# Fitting a nanobody to a YhgA-like domain

The starting design is a 126-residue nanobody whose CDR loops lie against the helices and nearby loops of its target, a bacterial YhgA-like domain-containing protein annotated as a putative transposase.

Target sequence: MNNNPKTHDALFKWLITSFTEEFFAHYFPEIEIGQYRFIDKEFISKYEALKESLKGDLFLVMEIEIDGQLRETVIQIEHQSQKEDMSKRVFKYACYAWLLKEKPVWSIVIYTDETVWRKQMPDSFWFGFDRVHKKQHYYFDVIKVKAEKKC

Starting nanobody: QVQLVESGGGLVQAGDSLRLSCAASGRTSSSSLVGWFRQALGKEREFVAVINIRGDSKYYTDSVKGRFTISRDNAKNTVYLQMNSLKPEDTAVYYCARPKGPLFFLFSFGEEDNYWGQGTQVTVSS

Computed backbone of the complex, before any changes:
Amino acid sequence: MNNNPKTHDALFKWLITSFTEEFFAHYFPEIEIGQYRFIDKEFISKYEALKESLKGDLFLVMEIEIDGQLRETVIQIEHQSQKEDMSKRVFKYACYAWLLKEKPVWSIVIYTDETVWRKQMPDSFWFGFDRVHKKQHYYFDVIKVKAEKKC
Amino acid sequence: QVQLVESGGGLVQAGDSLRLSCAASGRTSSSSLVGWFRQALGKEREFVAVINIRGDSKYYTDSVKGRFTISRDNAKNTVYLQMNSLKPEDTAVYYCARPKGPLFFLFSFGEEDNYWGQGTQVTVSS
Repeated sequence: MNNNPKTHDALFKWLITSFTEEFFAHYFPEIEIGQYRFIDKEFISKYEALKESLKGDLFLVMEIEIDGQLRETVIQIEHQSQKEDMSKRVFKYACYAWLLKEKPVWSIVIYTDETVWRKQMPDSFWFGFDRVHKKQHYYFDVIKVKAEKKC
Repeated sequence: QVQLVESGGGLVQAGDSLRLSCAASGRTSSSSLVGWFRQALGKEREFVAVINIRGDSKYYTDSVKGRFTISRDNAKNTVYLQMNSLKPEDTAVYYCARPKGPLFFLFSFGEEDNYWGQGTQVTVSS
């Protein structure tokens, strides 16, 4: 396979943008979705300094059904081809997304690495001090694409 | 189970054209993707092109854009890769692949996640 991470990110982005409904139907079948639009250009226009660091990221506004009503949610999708902790990066860009749209942010990290995970990759970012103030946690969804190896 | 057979490779000179074929047999899944990959001697397998089942969505790696065209003939259950303006850098074994499950398995590029053919050699001399 091509070892250039930029090439993997581009194929990933093409697959998600071309098959958005199929992606959500497969991984989140319990979620009813409505209309959506990708906002990557708007994001980059506002935060131009982040352009080079956002190569594997997708952002979209999507209607999801909550309590019988369709509500707009910002979706952040991150691709990672290696087994790396993405929690700080996810939190950072979720904050930028919130500042841009002031809508709830649903973050999803998709790992395409070939390794077998002995432990689940982190699904939250936290900061704070136990005895001084409460810890702050931002939770996100994690998807591992590759099937477990057979014995 | 799906079997994939590549054909159409050979030895050609720079600037020549070749058309590769990927014939599939067996039950095809509802996933919708067929991809072409290549592996040069001593290098890792790399993505070349992908097409969906309808033939209306295609994607190419940058180094082949404008020179290669992926297409399909659903009646023959065959996917083609038309390679024009071949360069010595295109020399490789060319493989077709089809994901076993969710359409995103092509990201993984692992043998266990995809059906792979045995490959066809393309050699481009200067």

Numbering runs sequentially along each chain, without an antibody numbering scheme. The binder's CDR1 and CDR2 gather around target W14 and F19, while CDR3 spreads several phenylalanines over a hydrophobic surface that includes target F12, L15 and F23. All structures and outcomes here come from computation, and none has been checked by experiment.

Every swap is in the binder. Each variant is built on, and compared with, the reference: the best design so far.

## CDR3 and the hydrophobic surface

What does F104V+S108E do, given that F104 touches target L15, I16, F23, Y27 and V145, and S108 meets target K146? The variant scores level with the reference, which stays. The pose shifts: V104 rests on target F19, E108 hydrogen-bonds to target H8, and binder F105 takes over target F23 and Y27. That rearrangement may make up for the lost ring.

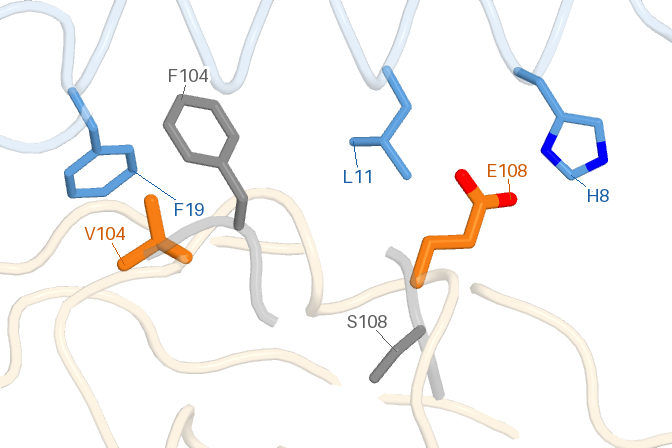
F104V+S108E near target H8, L11 and F19, with the old binder laid onto the new pose, old side chains gray, new ones orange and target residues blue. Throughout, dashed lines are the polar contacts of just the one model drawn; the description keeps to bonds found in a majority of the models.

How about F107W+G110E, where F107 lies against target L11, F12, L15 and T112, and G110 grazes target E114? The score is essentially unchanged, and neither swap is kept. W107 trades target L11 for V145, so a larger ring seems to fit. E110 sits near the like charge of target E114, which could offset any gain.

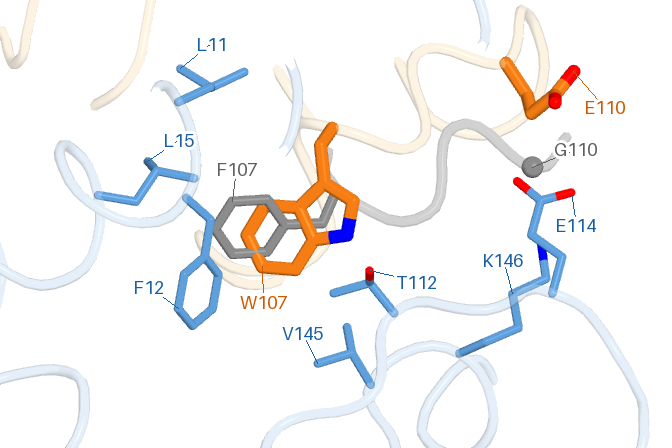
F107W+G110E with target L11, F12, L15, T112 and E114.

## CDR2 and its neighbours

S57 touches target W14, and D113 touches target K146, so what follows from S57L+D113W? It scores below the reference and is dropped. The model cannot place this binder reliably, so contacts offer no explanation.

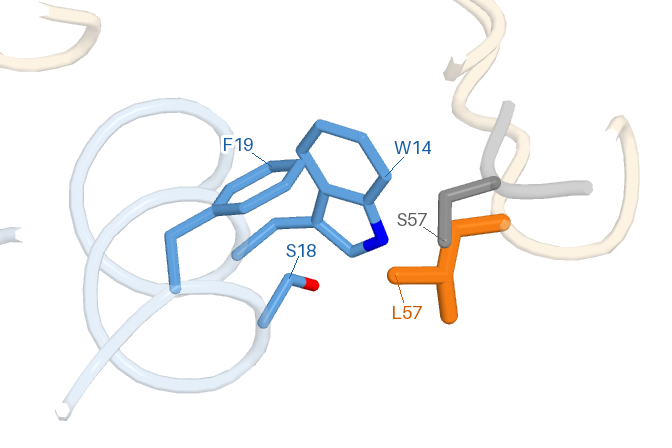
S57L beside target W14, S18 and F19.

What happens with Y59F+L103V, when Y59 covers target A10, L11 and W14, and L103 meets target F19? The modelled interaction gets stronger, and this becomes the reference. F59 keeps the same partners, suggesting that the hydroxyl is dispensable on this largely nonpolar patch, while V103 reaches target L15 as well as F19. Either swap could be responsible.

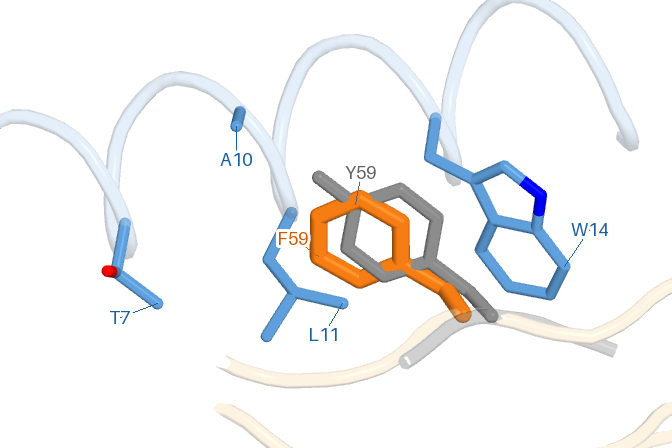
Y59F among target T7, A10, L11 and W14.

Where does N52D+K58T lead, with N52 now only brushing target F19 and K58 brushing target W14? It is superior by the score, and both swaps carry forward. D52 settles against target F19, and T58 makes a backbone hydrogen bond to target W14. A closer CDR2 fit may help, as may the end of a like-charge encounter between binder E44 and target E114.

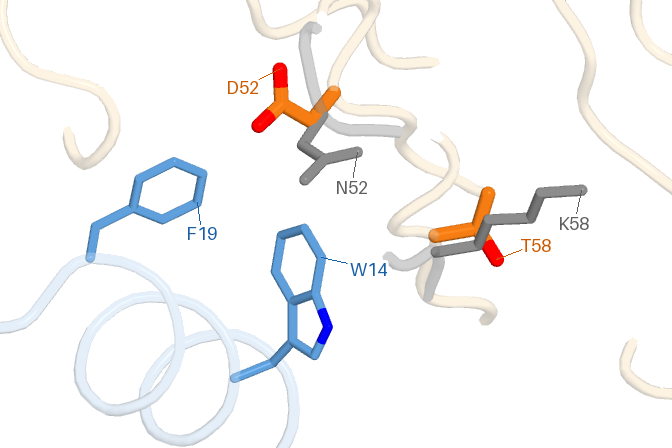
N52D+K58T next to target W14 and F19.

## The edges of the interface

G55 has no steady partner, and S108 now skims target E114. Does G55K+S108V matter? The variant scores above the reference and replaces it. The new contacts are faint: K55 with target S18, and V108 with target M1, E114 and V145. Binder E112, however, gains a salt bridge to target K146, so the benefit may be indirect.

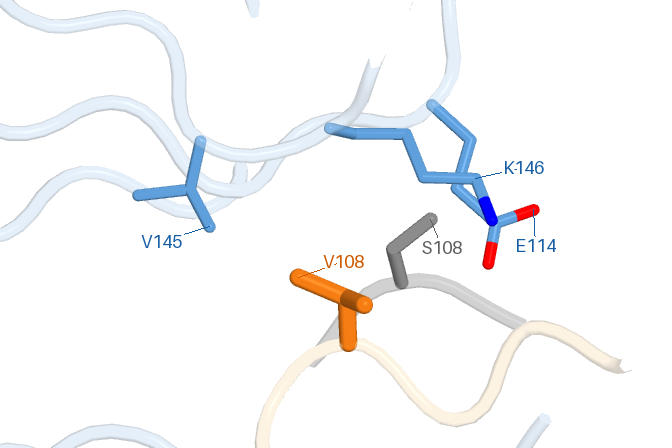
S108V near target E114, V145 and K146.

## Around target W14 and F19

What comes of S32F+D52Y, where S32 grazes target F19 and D52 rests against it? The predicted interaction weakens, and the reference stands. F32 finds no steady partner, and although Y52 touches both target W14 and F19, binder E112 loses its salt bridge. The added bulk may disturb the wider fit.

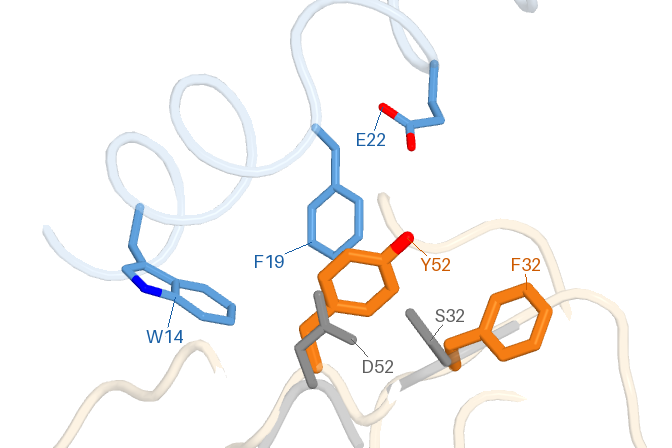
D52Y+S32F with target W14, F19 and E22.

V50 leans on target W14, which T58 touches only lightly in the current reference. How does V50M+T58F fare? It is inferior by the score and is set aside. M50 still meets target W14, F58 makes a backbone hydrogen bond to it, and binder K55 bonds to the backbone of target S18. These contacts do not account for the decline.

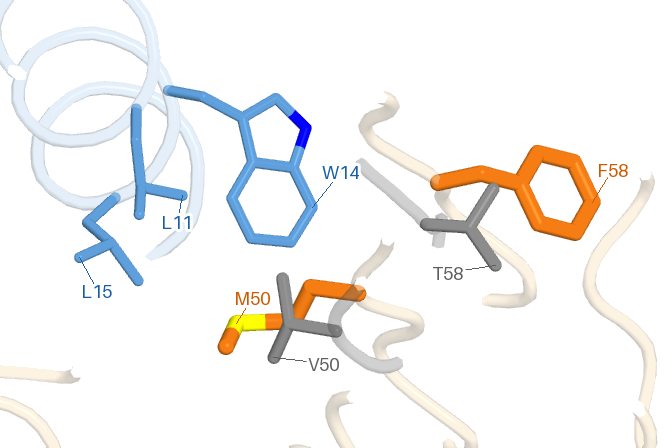
V50M+T58F beside target L11, W14 and L15.

What about L33F+P102I, with L33 touching target W14 and F19, and P102 against target H26? This variant scores below the reference and is discarded. F33 adds target L15 and I102 retains target H26, but the pose moves. Despite new contacts elsewhere, binder V103 leaves target F19 and binder E112 loses its salt bridge. A bulkier side chain or the loss of proline's rigidity might reposition the loops.

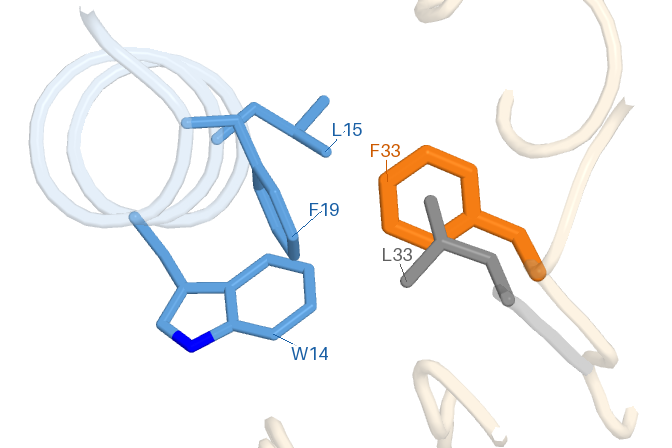
L33F against target W14, L15 and F19.

## Where CDR1 and CDR3 meet the target

What is the effect of L33T+F107T, when L33 spans target W14 and F19, and F107 contacts target H8, L11, F12, L15 and T112? The modelled interaction gets weaker, so neither swap stays. T33 only skims target F19, and T107 loses target L15 while making a backbone hydrogen bond to target H8. Reduced hydrophobic coverage is a plausible cause.

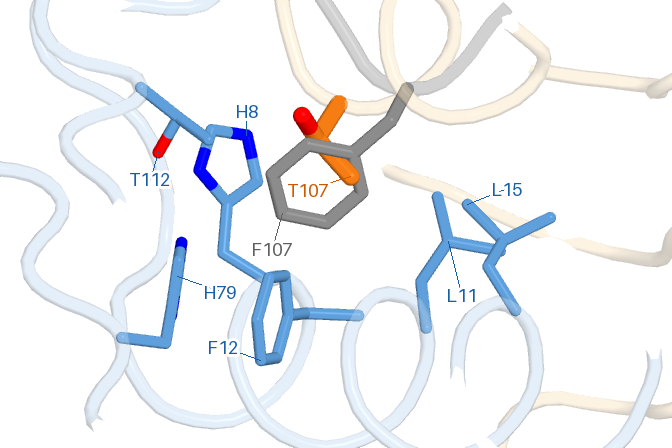
F107T among target H8, L11, F12, L15 and T112.

F109 now rests on target M1, and D113 forms a salt bridge with target K146. Where does F109L+D113F land? It falls below the reference, which is retained. L109 moves to target H8 and L11, while F113 has no steady partner. Both binder salt bridges to target K146, from D113 and E112, disappear, which probably contributes.

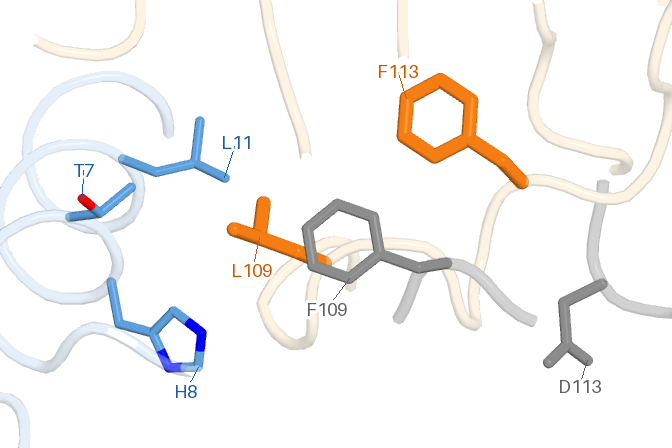
F109L+D113F near target T7, H8 and L11, with the old binder laid onto the new pose.

How does D52W+F104I compare, given that D52 touches target F19 and F104 covers target L15, I16, F19 and F23? It scores far below the reference and is dropped. W52 reaches target W14, S18 and F19, but I104 is left with only target V145. Lost packing may matter, yet the earlier valine at 104 came without a net penalty, so the bulk at 52 or a failure to repack is also suspect.

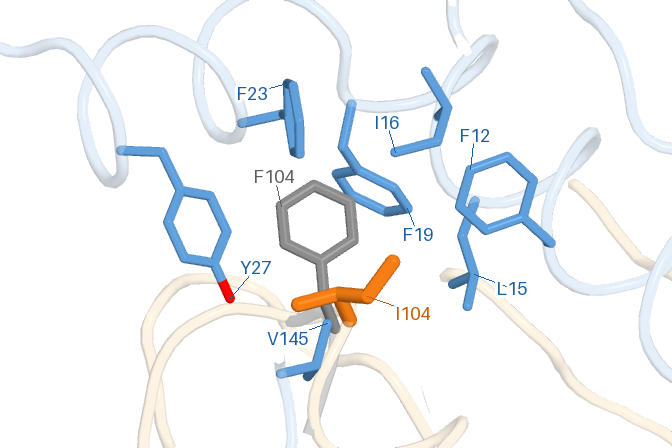
F104I with target L15, I16, F19, F23 and V145.

What does L33T+P102V bring, with L33 still on target W14 and F19, and P102 on target H26? It is inferior by the score and goes no further. T33 again makes only slight contact with target F19, and V102 has no steady partner. Binder V103 leaves target F19 for H26, and binder R54 gains a salt bridge to target E22 as binder E112 loses its own. The new pairings apparently cannot make up for the losses.

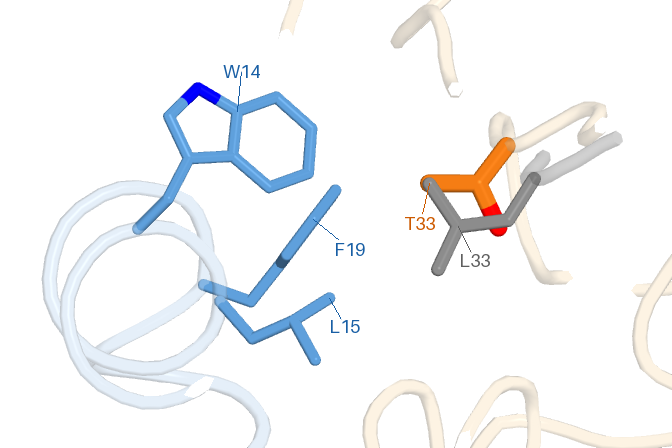
L33T beside target W14, L15 and F19.

## Near the ends of the target chain

S57 now brushes target W14, while F109 lies on target M1. What results from S57V+F109L? The predicted interaction is weaker, leaving the reference in place. V57 fits more closely against target W14 and L109 keeps target M1, so the contacts give no clear reason.

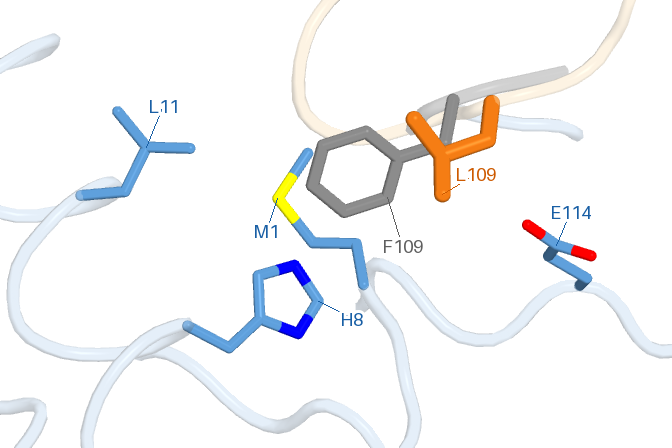
F109L near target M1, H8, L11 and E114.

And F107H+G110Y, where F107 touches target H8, L11, F12, L15 and T112, and G110 has no steady partner? It scores above the reference and takes its place. The pose shifts, leaving H107 against target V145. Y110 hydrogen-bonds to the backbone of target T112 and lies along target E114, V145 and K146. Tyrosine, offering both a ring and a hydroxyl, may suit this mixed surface, though its effect cannot be separated from the histidine's.

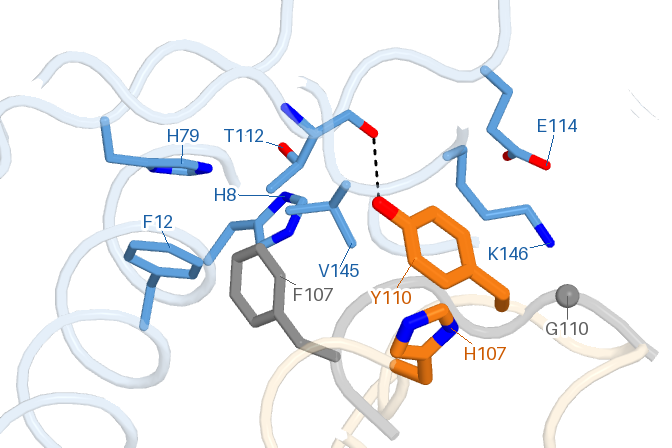
G110Y+F107H with target H8, F12, T112, E114, V145 and K146.

## What this target wants from a binder

That variant is the best overall, scoring far above the start with a confidently predicted interface. It carries N52D+G55K+K58T+Y59F+L103V+F107H+S108V+G110Y.

Final nanobody: QVQLVESGGGLVQAGDSLRLSCAASGRTSSSSLVGWFRQALGKEREFVAVIDIRKDSTFYTDSVKGRFTISRDNAKNTVYLQMNSLKPEDTAVYYCARPKGPVFFLHVFYEEDNYWGQGTQVTVSS

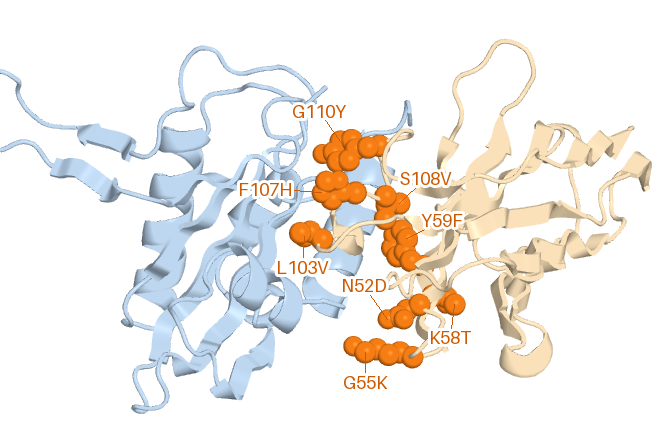
The final complex, with the target pale blue, the binder pale orange and side chains that differ from the start as orange spheres.

The predictions favor hydrophobic cover for target L11, W14 and F19, supplied by binder L33, F47, V50 and F59, with compact D52 and T58 nearby. They also favor a largely nonpolar CDR3: in the final pose, binder F104 and F105 meet target F19, binder L106 covers target F12, F23, Y27 and V145, and binder F109 rests on target H8 and L11. At the edge, they favor tyrosine at binder 110 together with histidine at 107, and acids at binder 112 and 113 facing target K146.

They lean against large rings at binder 52 or 113, and against replacing binder L33, S57, P102 or F109 with the residues tried. Because every swap came with a partner, these preferences apply most securely to the combinations tested.